# Shaping a minibinder for a ligase D phosphoesterase domain

A methionine stood out at the binding site, a nonpolar side chain at the head of a loop crowded with charges. It belonged to the target, a DNA ligase D 3'-phosphoesterase domain-containing protein from Alphaproteobacteria, whose site combined hydrophobic strand residues with arginine-rich loops.

Target sequence: MGLIYSVQKHAARRLHYDLRLELGGVLRSWAITRGPSLVAGEKRLAVEVPDHGLDYAGYEGVIGAGQYGAGVVLLWDRGTWEPEGDAAAALAAGSLGFILAGEKLTGRWHLRRMKPRSRERRPSWLLIKSEDAAARPPGAPDILEEQPRSVLTGRSVEDIAAAAP

Starting minibinder, 84 residues: GLSDEEIARLLGITEREVRRLERRAEELGVSREIFARLAVALAAEDDEAFIRQFAGIDDEEAERVHELLYAMFMVYVEGIDGEV

A model of the two together, with the target as the first chain:
């Protein structure tokens, strides 16, 4: 019974990647402007966004104009995640280490909140790949360019847009 | 400092959107200098700049800066105009 993990590539006004981590019956969610990096220690801005319902984790399609999240949504990665320790306490403390078992992203990762440590609003975090066998050296091919397509259908953003009714 | 036109060009948003974000910054008590640095960091994809911005400020100010960054992010990536 693994906790649901996904990354949705979202072609909105600007392309970004939405990280979804199941915890407490919802998808805790972060929008990552530049997407995840496999270079160990590289910090990627992760803006915390509202929780999503679990059914959304596997969504791929087009969301109509005028709605929050409008644009093309592509299921870029999926799998399970495992927190290192108590996930709820770690998120409250602003420092969550975890393991991904995705089709594209694996190994150890970290979400670290920028000040303040406690929060009542949507703080900004940093998504960081930890040093392990899944990390890549600086200058390695960018996985986002290397593997741009949906893990569900093999489609690109352009394919999904073109197929929309 | 950067002009409204320069910030709009950096972020690929309208000057009207820039002025709305500036009003949001003023309402939050976040300086225009911080707003401009956040805009440069977003445009340059310089995630380390966000870390530097939060260094040396207290928790109350940091919460306000995060709220501004969220508003800027929503305009920048989603095109949602307004205070979310």
């Amino acid at each position: 019974m693994g906790l649901i993990y996904s990354v949705q590539k979202h072609a909105a006004r600007r392309l970004h990647y939405d990280l979804r981590l199941e915890l407490g019956g919802v998808l805790r969610s972060w929008a990552i402007t530049r997407g995840p990096s496999l270079v160990a220690g590289e910090k990627r801005l992760a803006v915390e966004v509202p929780d999503h319902g679990l059914d959304y984790a596997g969504y791929e399609g087009v969301i109509g104009a005028g709605q929050y999240g409008a644009g093309v949504v592509l299921l870029w990665d999926r799998g399970t995640w495992e927190p290192e320790g108590d996930a709820a306490a770690a998120l409250a403390a602003g420092s969550l280490g975890f393991i991904l078992a995705g089709e594209k992203l694996t190994g150890r990762w970290h979400l670290r909140r920028m000040k303040p440590r406690s929060r009542e609003r949507r703080p900004s975090w940093l998504l960081i790949k930890s040093e392990d066998a899944a990390a890549r050296p600086p200058g390695a091919p960018d996985i986002l360019e290397e593997q741009p397509r949906s893990v569900l259908t093999g489609r690109s953003v352009e394919d999904i847009a073109a197929a929309a009714p | 400092g950067l002009s409204d036109e320069e910030i709009a060009r950096l972020l690929g948003i309208t000057e009207r959107e820039v002025r709305r974000l500036e009003r949001r910054a003023e309402e939050l008590g976040v300086s225009r200098e911080i707003f401009a640095r956040l805009a440069v960091a977003l445009a340059a994809e310089d995630d380390e700049a966000f870390i530097r911005q939060f260094a040396g400020i207290d928790d109350e100010e940091a919460e306000r800066v995060h709220e501004l960054l969220y508003a800027m992010f929503m305009v920048y990536v989603e095109g949602i105009d307004g205070e979310v």

Each candidate carried one swap and was compared with the incumbent, the best design up to that point. Every structure and outcome here reflects a computed view of the interface, and none was measured in a laboratory.

## V to E at position 77

The model indicated that swapping V for E at position 77 weakened the interface. In binder helix 5, V77 had made backbone hydrogen bonds with target R13 and R14 while resting against target R14 and H16. Glutamate preserved the bonds but lost the packing, and binder D47 lost its salt bridge to target R34. Even beside arginines, a compact nonpolar group seemed more useful than a negative charge.

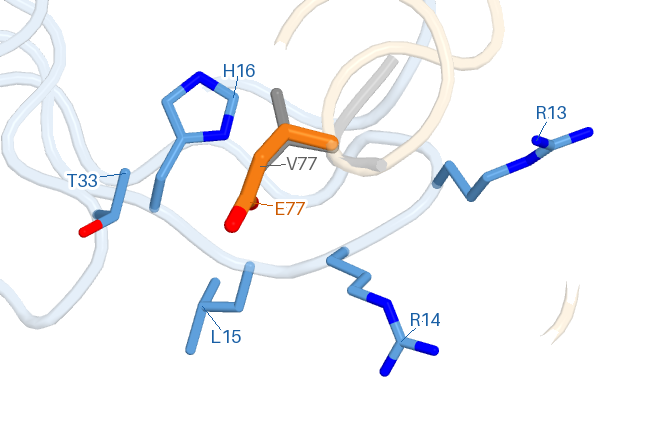
V to E at binder position 77, with the old side chain gray, the new one orange, and target residues including R13, R14 and H16 blue. Throughout, dashed lines are the polar contacts of just the one model drawn; the discussion ignores those that don't recur across predictions.

## L to I at position 42

Given I in place of L at position 42, the binder was expected to bind no differently. L42, in helix 3, had only grazed target L45, and isoleucine made no lasting contact. Nearby, target T33 exchanged binder F73 for binder E45 as a packing partner. Rebranching so marginal a side chain apparently mattered little, and the swap was not kept.

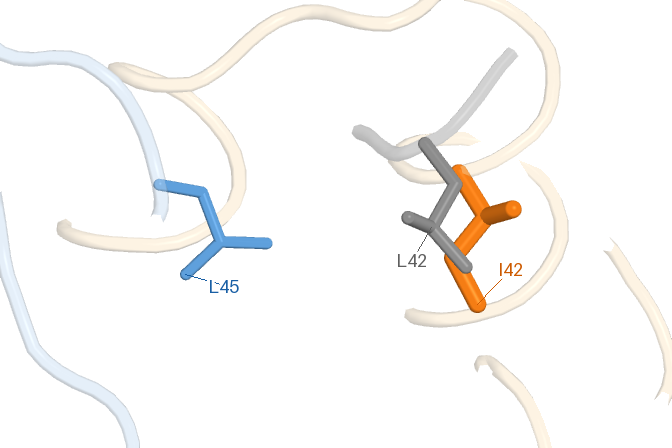
L to I at binder position 42, shown with target L45.

## F to W at position 54

Bearing W instead of F at position 54, the binder was predicted to bind less strongly. F54, in helix 4, had lain against target M114, an aromatic ring paired with a flexible, sulfur-containing chain. Tryptophan kept that contact and also reached target K115. The contacts alone did not explain the decline, although the larger ring may have fitted less comfortably.

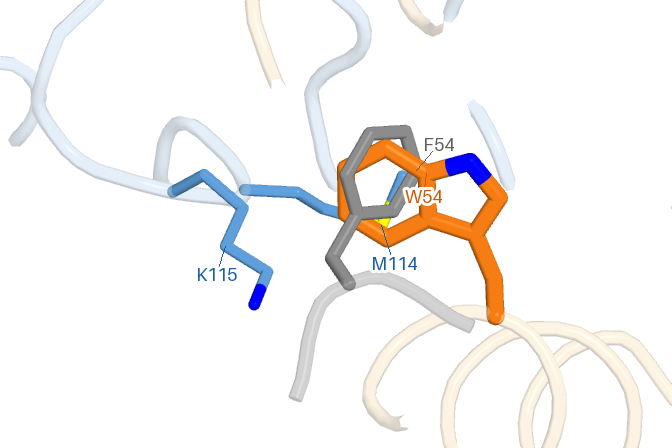
F to W at binder position 54 beside target M114 and K115, with the old binder overlaid on the new pose.

## F to R at position 54

Changing F to R at the same position sharply lowered predicted affinity. Arginine also touched target M114 and K115, but brought a positive charge to an already basic loop. Binder E45 lost its backbone hydrogen bond to target R34 and replaced binder F73 against target T33. Together, the two candidates suggested that this spot preferred a nonpolar group of phenylalanine's size.

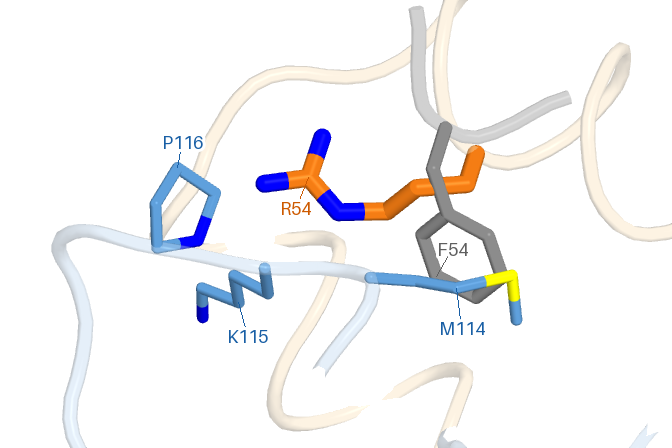
F to R at binder position 54, with target M114, K115 and P116.

## E to I at position 45

The swap of E to I at position 45 was a predicted setback. From a binder loop, E45 had both leaned on target R34 and made a backbone hydrogen bond to it. Isoleucine retained only the packing. Its branched side chain may have shifted the loop, and it offered no negative charge to complement the arginine. The starting design remained the incumbent.

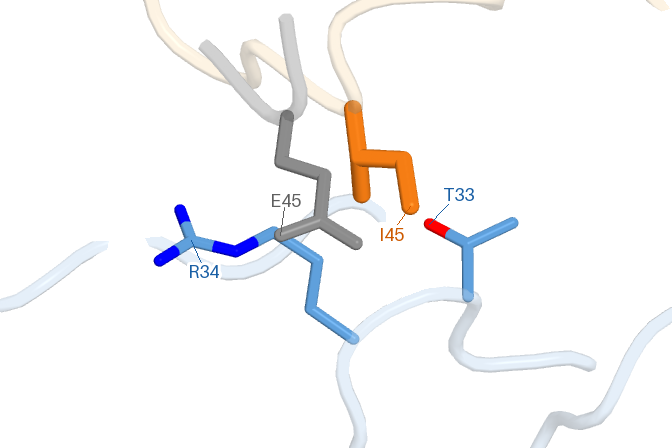
E to I at binder position 45, near target T33 and R34.

## F to V at position 73

According to the model, F to V at position 73 greatly strengthened the interface. F73, in helix 5, had covered target A31, T33 and V47, whereas valine touched only T33 and V47. Elsewhere, binder F54 gained contact with target K115, and binder V84 replaced binder M74 against target Y68.

The ring had plausibly been too bulky for this patch, so that a smaller hydrophobic group let the helix settle better. This candidate became the incumbent, and V73 was carried forward.

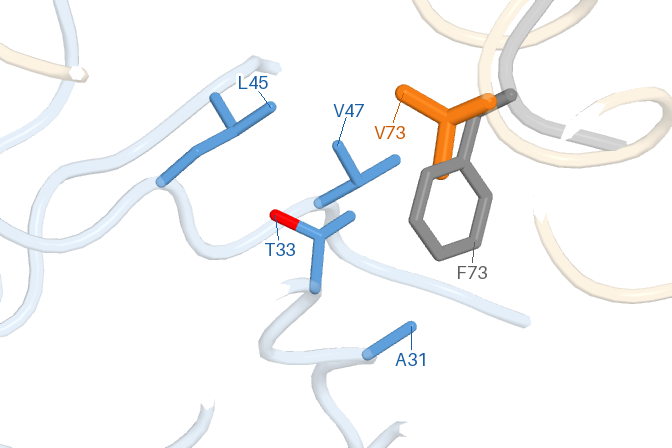
F to V at binder position 73, facing target A31, T33, L45 and V47.

## H to Y at position 66

With H changed to Y at position 66, the binder was expected to bind worse. In the incumbent's helix 5, H66 had hydrogen-bonded to the backbones of target M114 and S124 and to the S124 side chain. Tyrosine traded these bonds for one to the backbone of target K115. It still lay against target M114, P123 and S124, and now reached E120.

Binder D59 gained a salt bridge to target K115, while binder V84 left target Y68. The longer side chain probably could not place its polar group where target S124 could use it.

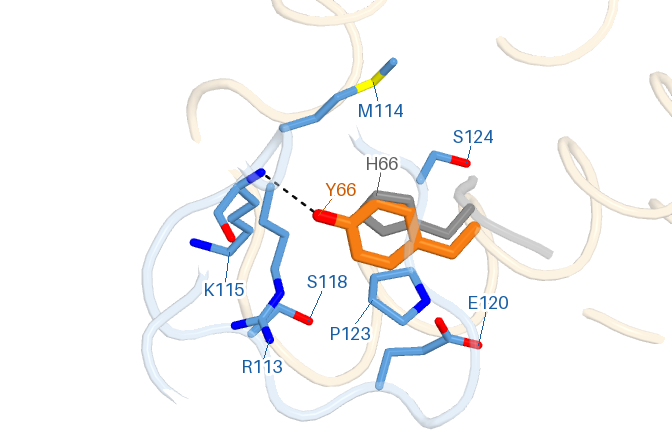
H to Y at binder position 66, among target residues including M114, K115, E120 and S124.

## L to F at position 42

Carrying F rather than L at position 42, the binder was predicted to bind far less strongly. Leucine had merely brushed target T33 and L45. F42 gained a backbone hydrogen bond to target R34, but other contacts suffered: binder F54 left target K115, binder H66 lost its bond to target M114, and binder L69 replaced binder Y70 on target V47. Since isoleucine had been tolerated earlier, the ring's extra bulk may have disturbed how the binder sat.

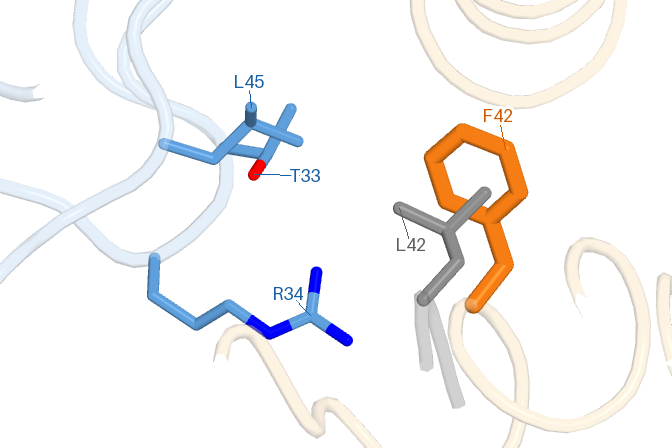
L to F at binder position 42, with target T33, R34 and L45.

## E to Q at position 63

Changing E to Q at position 63 left predicted affinity about where it was. E63, in helix 5, had only skimmed target R119 and E120. Glutamine lay against target E120 and R121 and hydrogen-bonded to the R121 backbone, while binder V84 lost contact with target Y68. The new loop contacts brought no clear net benefit, so the incumbent stayed.

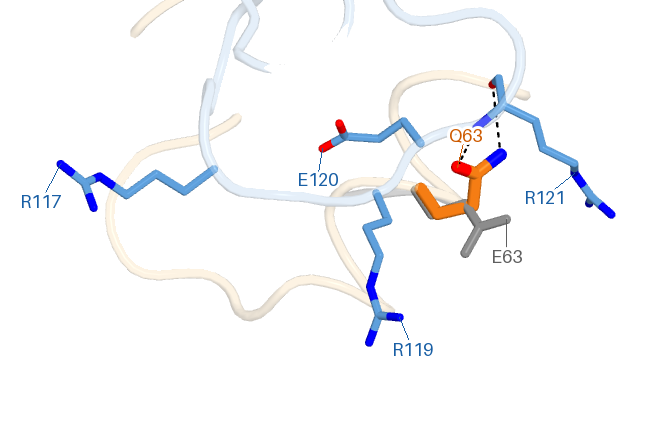
E to Q at binder position 63, beside target R117, R119, E120 and R121.

## H to S at position 66

The swap of H to S at position 66 was a predicted improvement. Serine gave up histidine's packing partners and its bonds to the target backbone, but kept a hydrogen bond to target S124 and added one to target E120. Binder E63 settled against target E120, and binder L69 against target L45. Three pairings lapsed: binder E48 with target K43, binder F54 with target K115, and binder V84 with target Y68.

Histidine and serine both bonded to target S124, whereas tyrosine had not, and serine perhaps did so with less crowding. S66 joined V73 in the new incumbent.

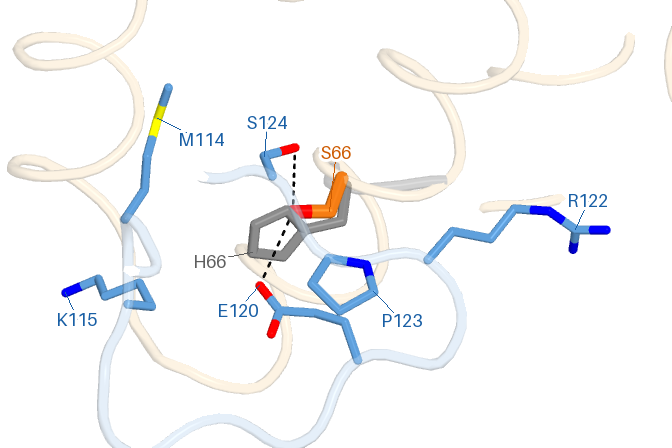
H to S at binder position 66, with target residues including M114, E120, P123 and S124.

## L to E at position 11

The model showed a weaker interface after L to E at position 11. L11, in helix 1, had held target R14 through a backbone hydrogen bond, which glutamate replaced with a salt bridge. Target R14 also gained a bond to the backbone of binder L42 but lost one to binder Y76, and binder D47 lost its salt bridge to target R34. The new charge seemed to disrupt an existing network around these arginines.

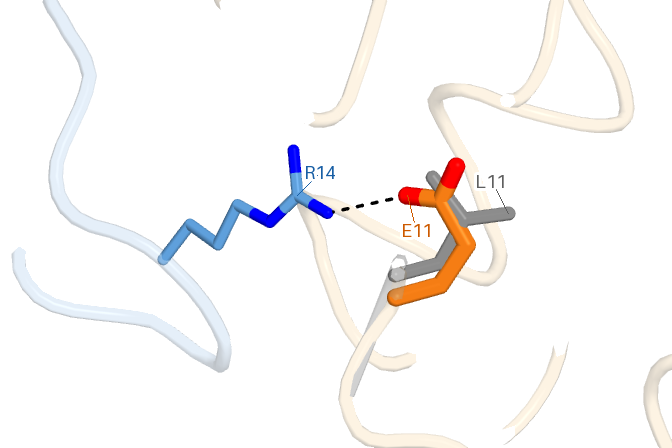
L to E at binder position 11, next to target R14.

## D to P at position 47

Given P in place of D at position 47, the binder was expected to bind about as well. D47, in helix 4, had formed a salt bridge with target R34, touched target R44 and L45, and hydrogen-bonded to the L45 backbone. Proline touched only target K43, and binder S66 and L69 also lost packing.

New salt bridges may have compensated, joining binder E45, E48 and D59 to target R34, K43 and K115, respectively. The swap was not adopted.

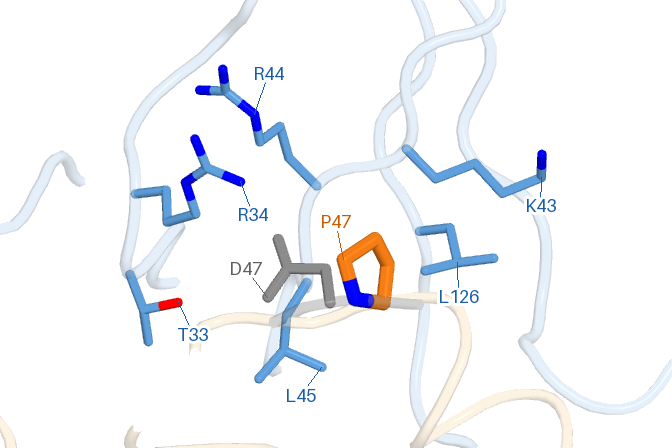
D to P at binder position 47, near target residues including R34, K43, R44 and L45.

## Y to E at position 76

Bearing E instead of Y at position 76, the binder was predicted to bind less tightly. Y76, in helix 5, had lain against target R14 and hydrogen-bonded to it. Glutamate stayed in contact and formed a salt bridge, as did binder E45, but the backbone bond from binder L11 to that arginine disappeared. As at position 11, an added acid apparently drew target R14 out of a more favorable arrangement.

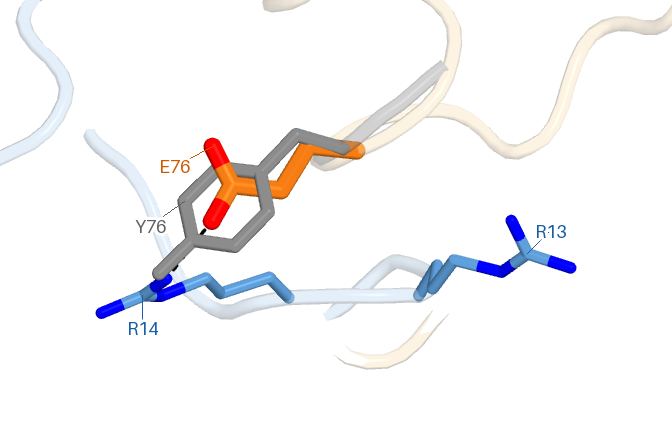
Y to E at binder position 76, with target R13 and R14.

## G to V at position 12

Changing G to V at position 12 made little difference to computed affinity. This binder loop glycine had been in glancing contact with target R13 and R14, and valine only brushed R14. The position seemed to have room for a side chain but little for it to grip. Glycine was retained.

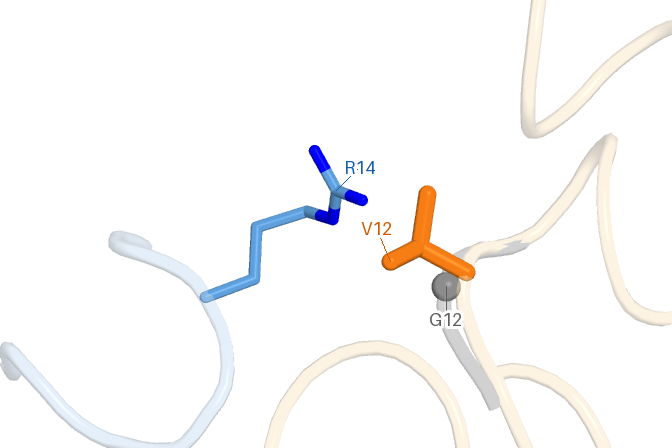
G to V at binder position 12, beside target R14.

## D to E at position 47

The swap of D to E at position 47 was predicted to be neutral. Glutamate reproduced aspartate's salt bridge to target R34 and its contacts with target R44 and L45, and also reached target K43. Binder E45 gained a salt bridge to target R34, while binder L69 left target L45. Like proline, the longer acid suggested a tolerant position, and the incumbent stood.

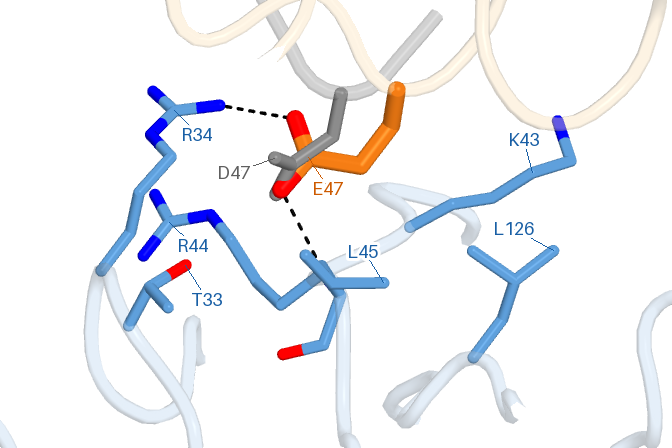
D to E at binder position 47, among target residues including R34, K43, R44 and L45.

## E to R at position 63

In the model, E to R at position 63 left the interface essentially intact. Both side chains rested against target E120, and reversing the charge produced no salt bridge. With glutamine also neutral, charge appeared to count for little at this position. The swap was not kept.

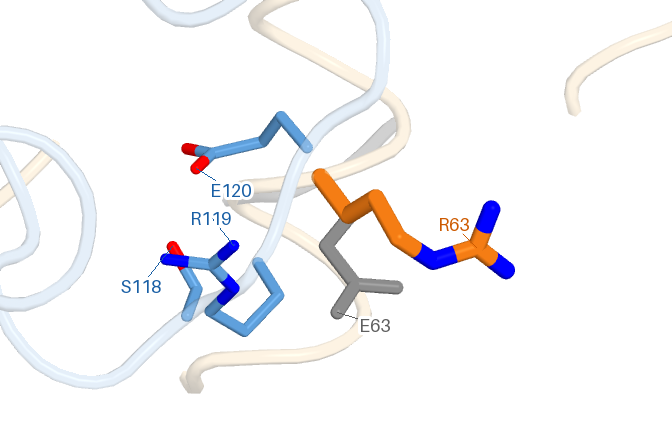
E to R at binder position 63, with target S118, R119 and E120.

## The design with F to V at position 73 and H to S at position 66

The best design overall carried these two swaps in helix 5. Its interface was predicted with confidence and judged far better than that of the starting design.

Final sequence: GLSDEEIARLLGITEREVRRLERRAEELGVSREIFARLAVALAAEDDEAFIRQFAGIDDEEAERVSELLYAMVMVYVEGIDGEV

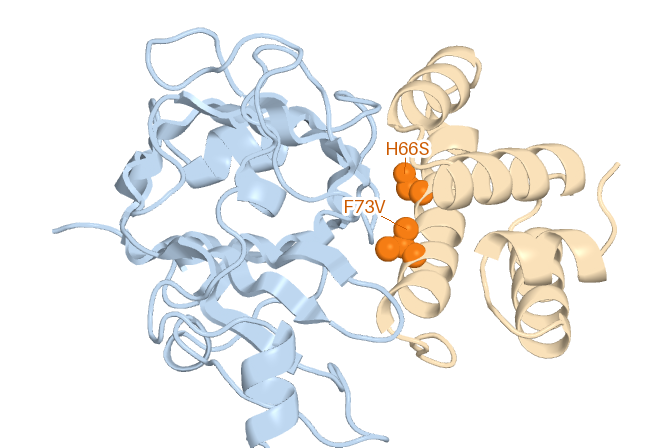
The whole final complex, with the target pale blue, the binder pale orange, and the side chains that differ from the start as orange spheres.

The predictions favored small side chains at two places in binder helix 5: a hydrophobic valine at 73 against target T33 and V47, and a polar serine at 66 bonding to target E120 and S124. In helix 4, they preferred phenylalanine at 54 against target M114. Binder F50 and I51 extended that packing to target L45 and L126, though neither was varied.

Around the target's arginines, the predictions favored backbone hydrogen bonds supported by packing. Binder L11, Y76 and V77 held target R14 in this way, and binder E45 held target R34. Binder positions 12, 47 and 63 tolerated the swaps tried without benefiting.

The changes to avoid, by the same predictions, were larger rings at binder positions 42, 54 and 66, arginine at 54, and isoleucine at 45. Glutamate at 11, 76 or 77 was also disfavored: despite the target's positive charge, these positions were better served by their uncharged side chains.